# Mutating a nanobody against a Clostridium metal-binding protein

The starting design was a 124-residue nanobody (VHH) set against a largely loop-built surface of a Clostridium metal-binding protein, whose sequence here may represent one domain.

Target: MYKIESHVVMTTTEDYIENYVDVPKFLGYCKKCDSYEKNWSCPEFNFDAKEFWEKYKYVYIIGTKVIFDKDVISGLGDMEVAKEQMQEALWKEKKVLMEKLWKLEEEYPGAISLSAGSCKLCKTCQRQMNNPCIHPDKMRYSIESIGGDVGKTLSQLLGIELQWAKDGKLPEYYTLVSGLLTNKGDIAIEF

Starting design: QVQLQESGGGLVQTGGSLRLSCKASGRISSFNLMAWSRQAPGKQREFVASINLRLGQLYYSGSVKGRFTVSRDNAKETVYLQMNDLKPEDSAVYYCAALRPGKSMVAQLDYDYWGRGTQVTVSS

Structure prediction before any mutation:
Amino acid sequence: MYKIESHVVMTTTEDYIENYVDVPKFLGYCKKCDSYEKNWSCPEFNFDAKEFWEKYKYVYIIGTKVIFDKDVISGLGDMEVAKEQMQEALWKEKKVLMEKLWKLEEEYPGAISLSAGSCKLCKTCQRQMNNPCIHPDKMRYSIESIGGDVGKTLSQLLGIELQWAKDGKLPEYYTLVSGLLTNKGDIAIEF
Amino acid sequence: QVQLQESGGGLVQTGGSLRLSCKASGRISSFNLMAWSRQAPGKQREFVASINLRLGQLYYSGSVKGRFTVSRDNAKETVYLQMNDLKPEDSAVYYCAALRPGKSMVAQLDYDYWGRGTQVTVSS
Repeated sequence: MYKIESHVVMTTTEDYIENYVDVPKFLGYCKKCDSYEKNWSCPEFNFDAKEFWEKYKYVYIIGTKVIFDKDVISGLGDMEVAKEQMQEALWKEKKVLMEKLWKLEEEYPGAISLSAGSCKLCKTCQRQMNNPCIHPDKMRYSIESIGGDVGKTLSQLLGIELQWAKDGKLPEYYTLVSGLLTNKGDIAIEF
Repeated sequence: QVQLQESGGGLVQTGGSLRLSCKASGRISSFNLMAWSRQAPGKQREFVASINLRLGQLYYSGSVKGRFTVSRDNAKETVYLQMNDLKPEDSAVYYCAALRPGKSMVAQLDYDYWGRGTQVTVSS
């Protein structure tokens, strides 16, 4: 069906902020999202996103490349079937990835992970009812929600080429981009 | 055993301000959440405000949003509640609370540690 390749690169948060973070720009994109102000993991926030990055010395960027078999890409006679299968795989792998990241945080106290995309822990996020998050231990921000340029990170830092759907063809792979913020530069990440 | 100690309560006139402090006997960075609740005589204890100490997210009840601010000072192991534009209905005993890492909230006031409280009285 598909296979997984993991790519990990470490850099300082100082360098990452300088080269990859633009909070006003990516807030503009977030405002167009269906989750904007409906999810506690999404802007607007009542904290300063740049200050959040600055609490940590290092960021480990984790690219999880989900590579689909030829049969899935060609579809079983229907592109909608192929899209559904890809979406189900990405959803499953996002859940597996987040569990691995939470476990890393337990191994390295003081570290905090960054999720691939917005929080999906609840059917309806408590933010919609103006209640505190009920999963304060598991909700995480994504790189893009705190102003990180995921596209630039993927291409320039991870060295992974973006693929697009073109001419009726689906991409051969998708990449989930997540991270780990920490003050330790010697963390071993093996996924 | 972690102990939480509130201070800064007192008598203030309507429209006035107070700042409450909650000092922890250990490191506040070791908690997921620290929170403020309050209880007026004859009423149930109610949520006021909280801070996720790992993620920095602030939460406020509708009755205090825009008037109260939660902040922290890690060097002093202290969380603050700045209360502005106080009203008589804000009169209560204010309690500090904390939630250990790895816990989800079953109920809104389901915290592991509680302080003894500090009285705030807002006069007309």

Numbering runs sequentially along each chain, not by an antibody scheme. All structures and binding changes are computational predictions, not observations.

CDR2 made most of the initial contacts, reaching the target's W40 and N46, the helical residue E105, and a long loop spanning N130 to Y141. CDR3 and framework residue F47 also met that loop. Each round mutated the template, meaning the best design so far.

## Round 1: N52F

In CDR2, N52 hydrogen-bonded to the backbone of target P136. There was reason to expect that N52F would make binding much weaker. No reliable pose emerged. Phenylalanine cannot donate that bond and may be too bulky for the site.

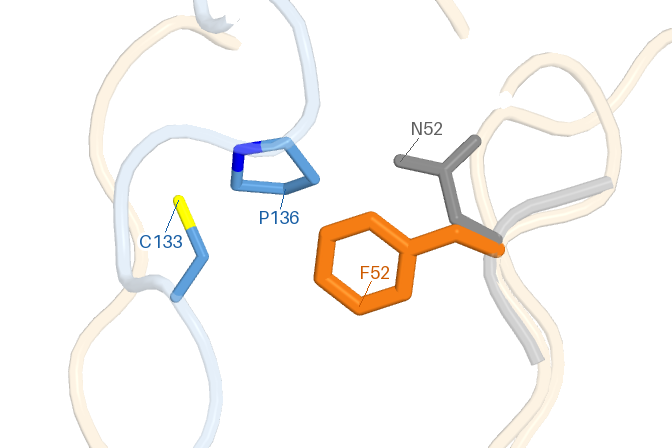
N52F near target C133 and P136, with the old side chain gray, the new one orange and target residues blue. Here and below, any dashes link polar atoms that lie close in one sampled model; only those that persist from model to model count as bonds in the text.

## Round 2: N32A/S104V

N32 in CDR1 grazed target P136 and D137, while S104 in CDR3 hydrogen-bonded to target H135 and D137. The variant gave a predicted affinity gain and became the template. A32 packed on target P136 and V104 on H135, and binder G102 gained a backbone hydrogen bond to D137. Small nonpolar groups may suit these two rings, although neither mutation was tested alone.

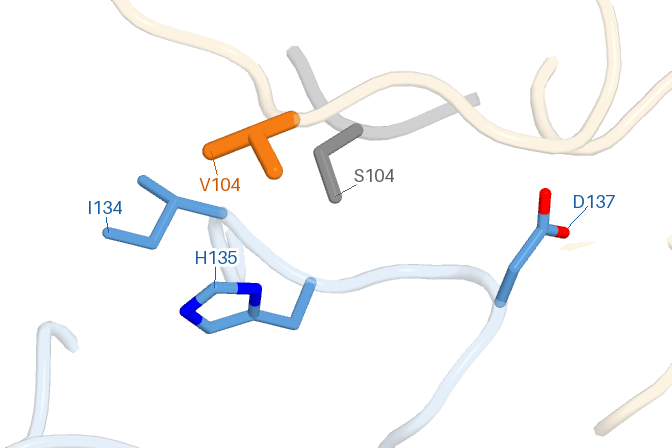
S104V near target I134, H135 and D137.

## Round 3: Y59D

CDR2 residue Y59 lay against target W40, P132 and C133. With Y59D, modelled affinity fell far below the template's. The complex could not be placed with confidence. A short, charged side chain is probably a poor partner for this largely nonpolar patch.

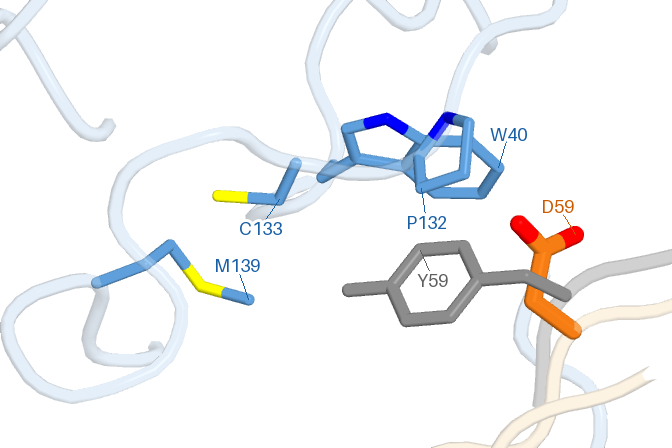
Y59D near target W40, P132, C133 and M139.

## Round 4: N52M/Y59L

This pair replaced N52, bonded to the backbone of target P136, and Y59, packed on target W40, P132 and C133. If both mutations were made, binding would probably be severely compromised. M52 lay against target C133, P136 and M139, and L59 against W40 and N130 through P132, but binder M105 lost its backbone bond to target I134. Nonpolar contact apparently could not replace the hydrogen bonds and aromatic ring together.

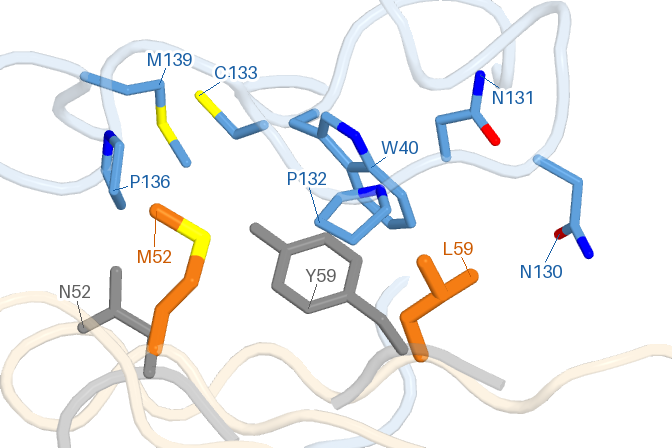
Y59L and N52M near target W40, N130 through C133, P136 and M139.

## Round 5: Y59G

Y59G removed the side chain resting on target W40, P132 and C133. In the modelled complex, it was a strongly affinity-reducing change. G59 made no lasting contact, and binder Q57 exchanged its bond to target N46 for one to the W40 backbone. As glycine adds no charge, losing the ring seemed costly in itself, though added flexibility may have contributed.

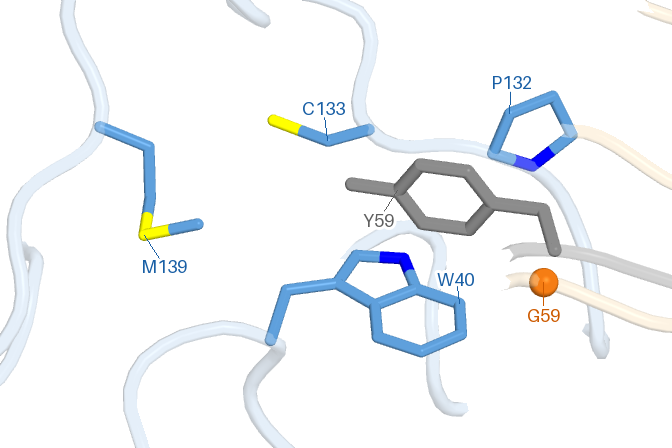
Y59G near target W40, P132, C133 and M139.

## Round 6: K103D/V104T

In CDR3, K103 brushed target I134 and P136, and V104 packed on target H135. The prediction for K103D/V104T was that binding went sharply down. Neither new residue held a contact, binder L33 left target P136, and binder M105 lost its backbone bond to I134. Repulsion between the new aspartate and target D137 was one possible cause, and the added polarity of threonine another.

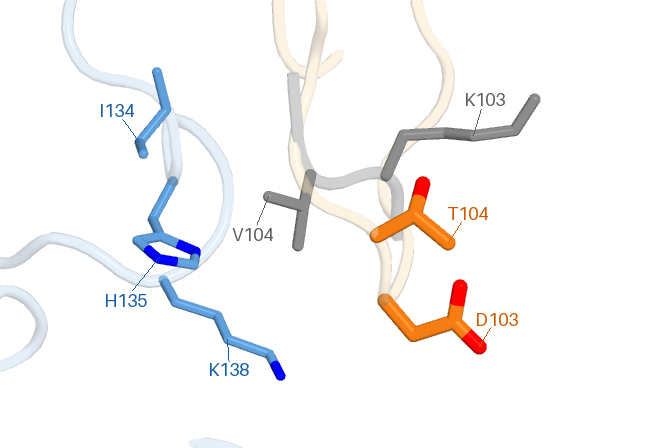
V104T and K103D near target I134, H135 and K138.

## Round 7: G102R

G102 in CDR3 touched the target through a backbone hydrogen bond to D137. There was reason to expect stronger binding from G102R, which was carried forward. R102 kept that bond, formed a salt bridge with D137, and added hydrogen bonds to target I134 and K138. Binder L99 also settled on target P136. Pairing with the aspartate plausibly helped outweigh the contacts that binder V104 and M105 gave up.

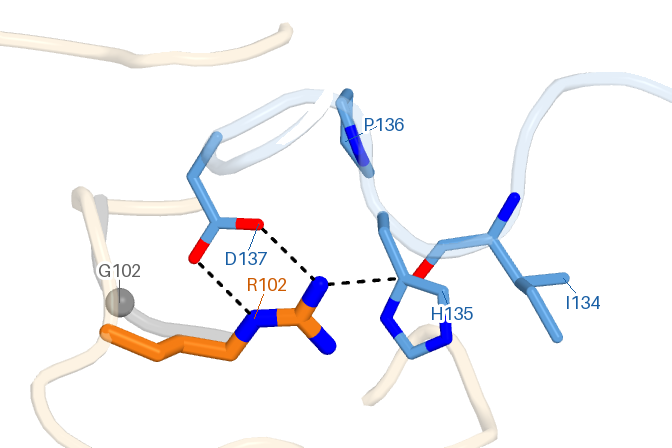
G102R near target I134, H135, P136 and D137.

## Round 8: Q57D/Y59F

Q57 in CDR2 packed on target W40 and hydrogen-bonded to N46, while Y59 covered target W40, P132 and C133. The variant brought a large predicted affinity loss. D57 contacted target F47 and Y141 instead, and F59 reached N131 but no longer C133. Binder R54 also lost its bond to target A111. Keeping an aromatic ring was not enough here, but the shorter, charged D57 and the missing hydroxyl could not be assessed separately.

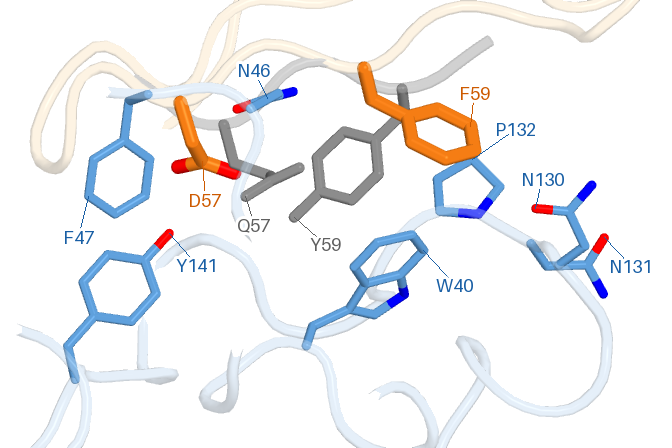
Y59F and Q57D near target W40, N46, F47, N130 through P132, and Y141.

## Round 9: L58F

L58 in CDR2 packed on target N46 and bonded to it through the backbone. With L58F, computed affinity decreased relative to the template. F58 kept both interactions, but binder Q57 lost its bond to N46, turning to the W40 backbone, and binder M105 left target W102. The larger ring may have disturbed the fit indirectly.

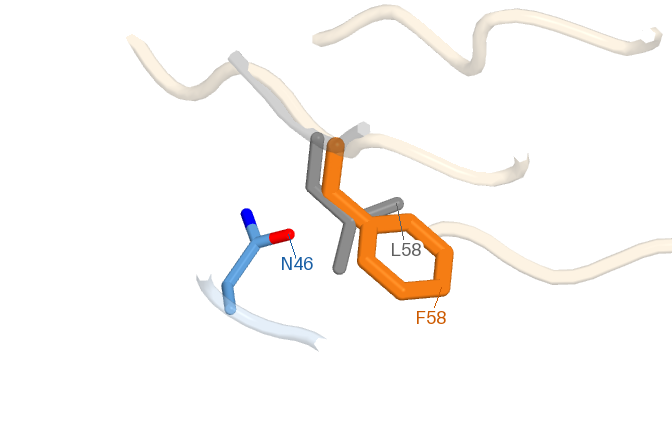
L58F beside target N46.

## Round 10: V106M

V106 in CDR3 made a backbone hydrogen bond to target H135. If V106M were made, binding would probably be about the same, so valine stayed. M106 only skimmed target I134 and H135, suggesting that the longer side chain found little to grip.

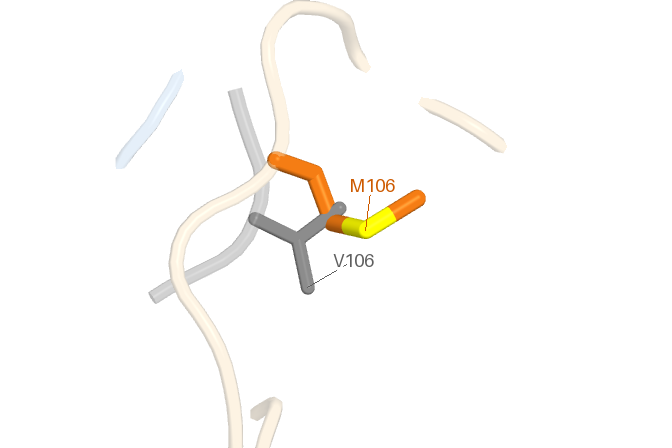
V106M, with no target residue close enough to be drawn.

## Round 11: P101R

P101 in CDR3 made only marginal contact with target D137. P101R was predicted to be affinity-enhancing and joined the template. R101 packed on D137 without forming a salt bridge. Binder R54 gained one to D137 as R102 lost its own, and binder K103 packed on target W102 and D137. Removing proline may have let the loop resettle, with the extra positive charge suiting the aspartate.

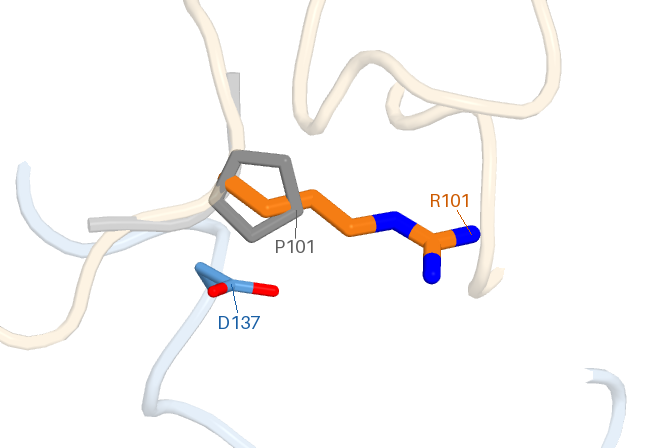
P101R beside target D137.

## Round 12: V104H

By this stage, binder V104 made only glancing contact with target H135. The prediction for V104H was that binding went down. H104 found no steady partner, binder R54 lost its salt bridge to target D137, and binder K103 no longer packed on target W102 or D137. The larger, polar ring may have unsettled CDR3.

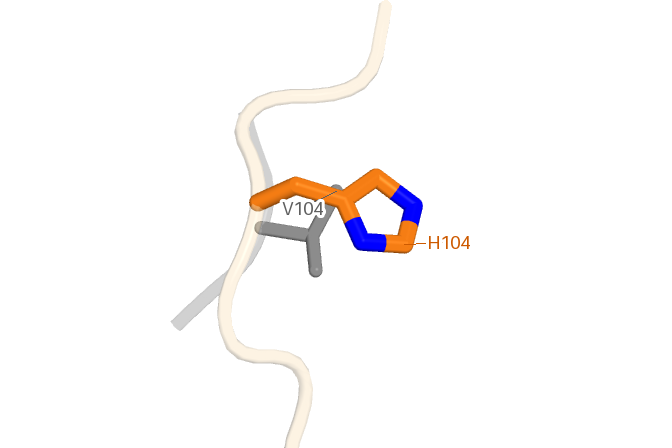
V104H, with no target residue close enough to be drawn.

## Round 13: L58K/M105L

L58 adjoined target N46, and M105 in CDR3 packed on target L121, H135 and K138. There was reason to expect weaker binding from L58K/M105L. K58 preserved the N46 contacts, but L105 merely brushed H135, and binder K103 lost its packing and its salt bridge to target D137. Branched leucine may lack methionine's reach, though the lysine could also have contributed.

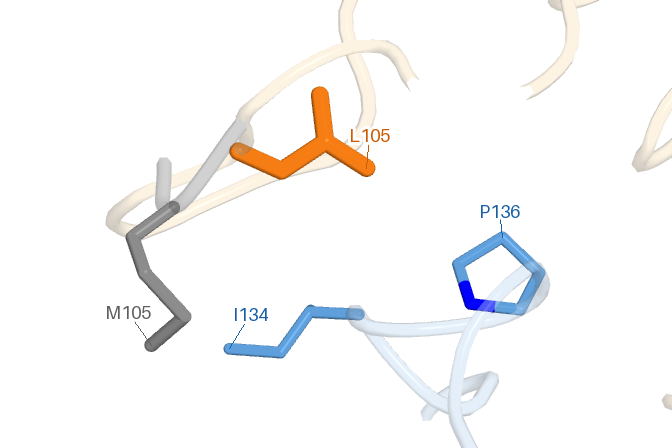
M105L near target I134 and P136, with the old binder laid onto the new pose.

## Round 14: S50A

S50 in CDR2 lightly touched target P132. S50A gave a predicted affinity loss. A50 had no stable contact, and binder Y60 gained a backbone bond to target N130, while binder K103 lost its packing and salt bridge. The local contacts did not explain this distant effect.

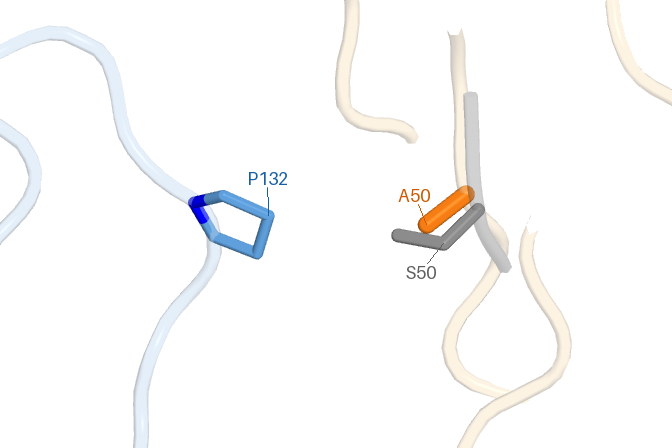
S50A beside target P132.

## Round 15: L58M

L58M again altered the residue that packed on, and backbone-bonded to, target N46. Modelled affinity decreased relative to the template. M58 retained both contacts, leaving no clear local cause. Binder K103 lost its grip on target W102 and D137, as it had after several unrelated mutations, so that arrangement may simply be fragile.

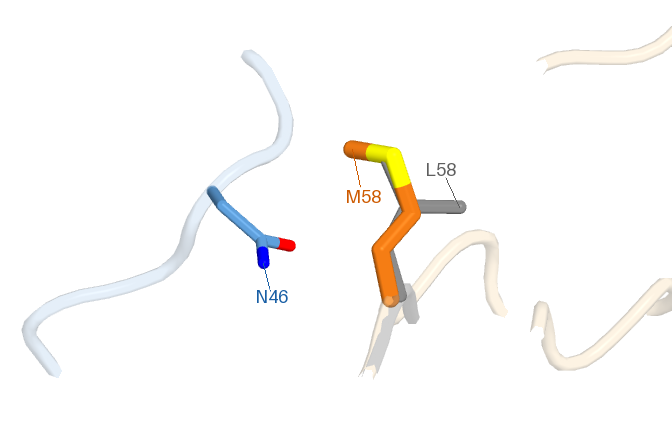
L58M beside target N46.

## Round 16: R54W/K103Y

R54 in CDR2 formed salt bridges with target E105 and D137, bonded to the A111 backbone and packed on I112. K103 formed a salt bridge with target D137 and contacted W102 and K138. Both lay near the like-charged target R140. If R54W/K103Y were made, binding would probably be badly compromised. No dependable pose was obtained. Losing the salt bridges and adding two bulky rings likely outweighed any relief of repulsion.

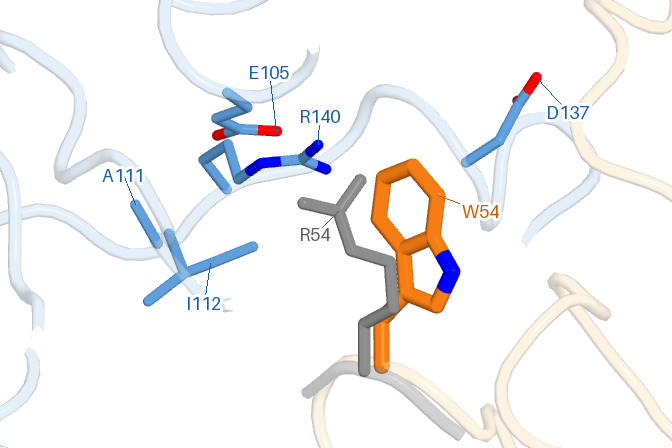
R54W near target E105, A111, I112, D137 and R140.

## Round 17: L58N/R101E

L58 rested on target N46, and R101 on target D137. In the modelled complex, L58N/R101E was strongly affinity-reducing. N58 kept the backbone bond but not the packing. E101 still touched D137 and sat near target E105, while binder R54 lost its salt bridge to D137. Charge repulsion was a likely factor, though lost packing, including that of binder Q57 and Y59 on target W40 and C133, may also have mattered.

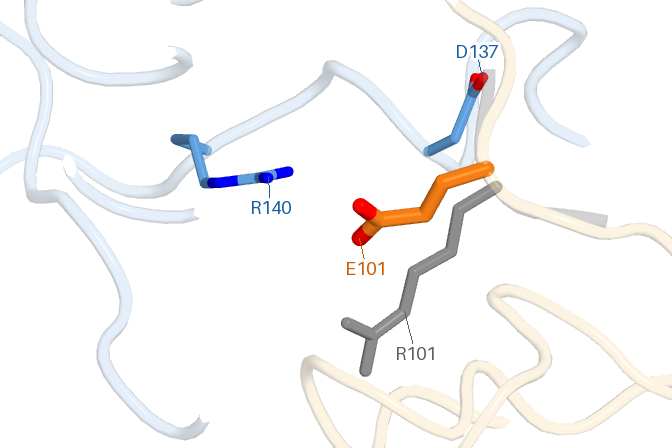
R101E near target D137 and R140.

## The final design and the target's preferences

The best design was N32A/P101R/G102R/S104V. It had a confidently modelled interface and was predicted to bind far better than the starting design.

Final design: QVQLQESGGGLVQTGGSLRLSCKASGRISSFALMAWSRQAPGKQREFVASINLRLGQLYYSGSVKGRFTVSRDNAKETVYLQMNDLKPEDSAVYYCAALRRRKVMVAQLDYDYWGRGTQVTVSS

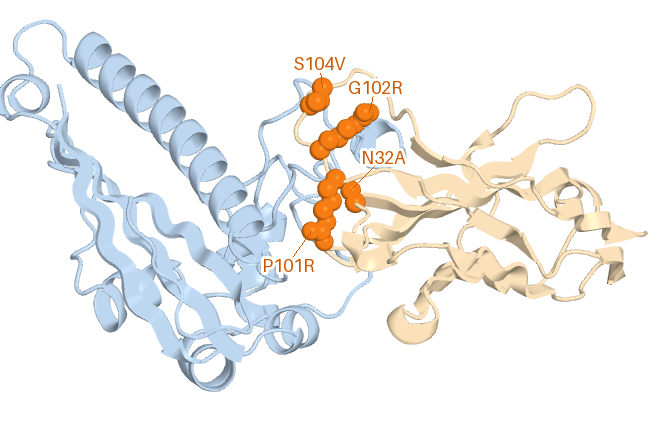
The final complex, with the target pale blue, the binder pale orange and side chains that differ from the start as orange spheres.

The predictions favored leaving CDR2 intact. Its core was a compact hydrogen-bond donor, N52, at the backbone of target P136, and an aromatic ring, Y59, on target W40, P132 and C133. Binder R54 paired with target E105 and D137, and Q57 bonded to N46 and Y141, although both were changed only in double mutants. The untested L55 filled a nonpolar patch of target F52, I112, M139 and Y141. Serine at binder position 50 and leucine at 58 outranked their replacements.

In CDR3, the predictions favored basic residues at 101 to 103 around target D137, and the long, flexible M105 against target L121, H135 and K138. Small nonpolar residues at binder positions 32 and 104 were favored as a pair, while 106 tolerated methionine. They argued against acidic residues facing target D137 and E105, bulky nonpolar groups at binder position 52, and removal of the ring at 59.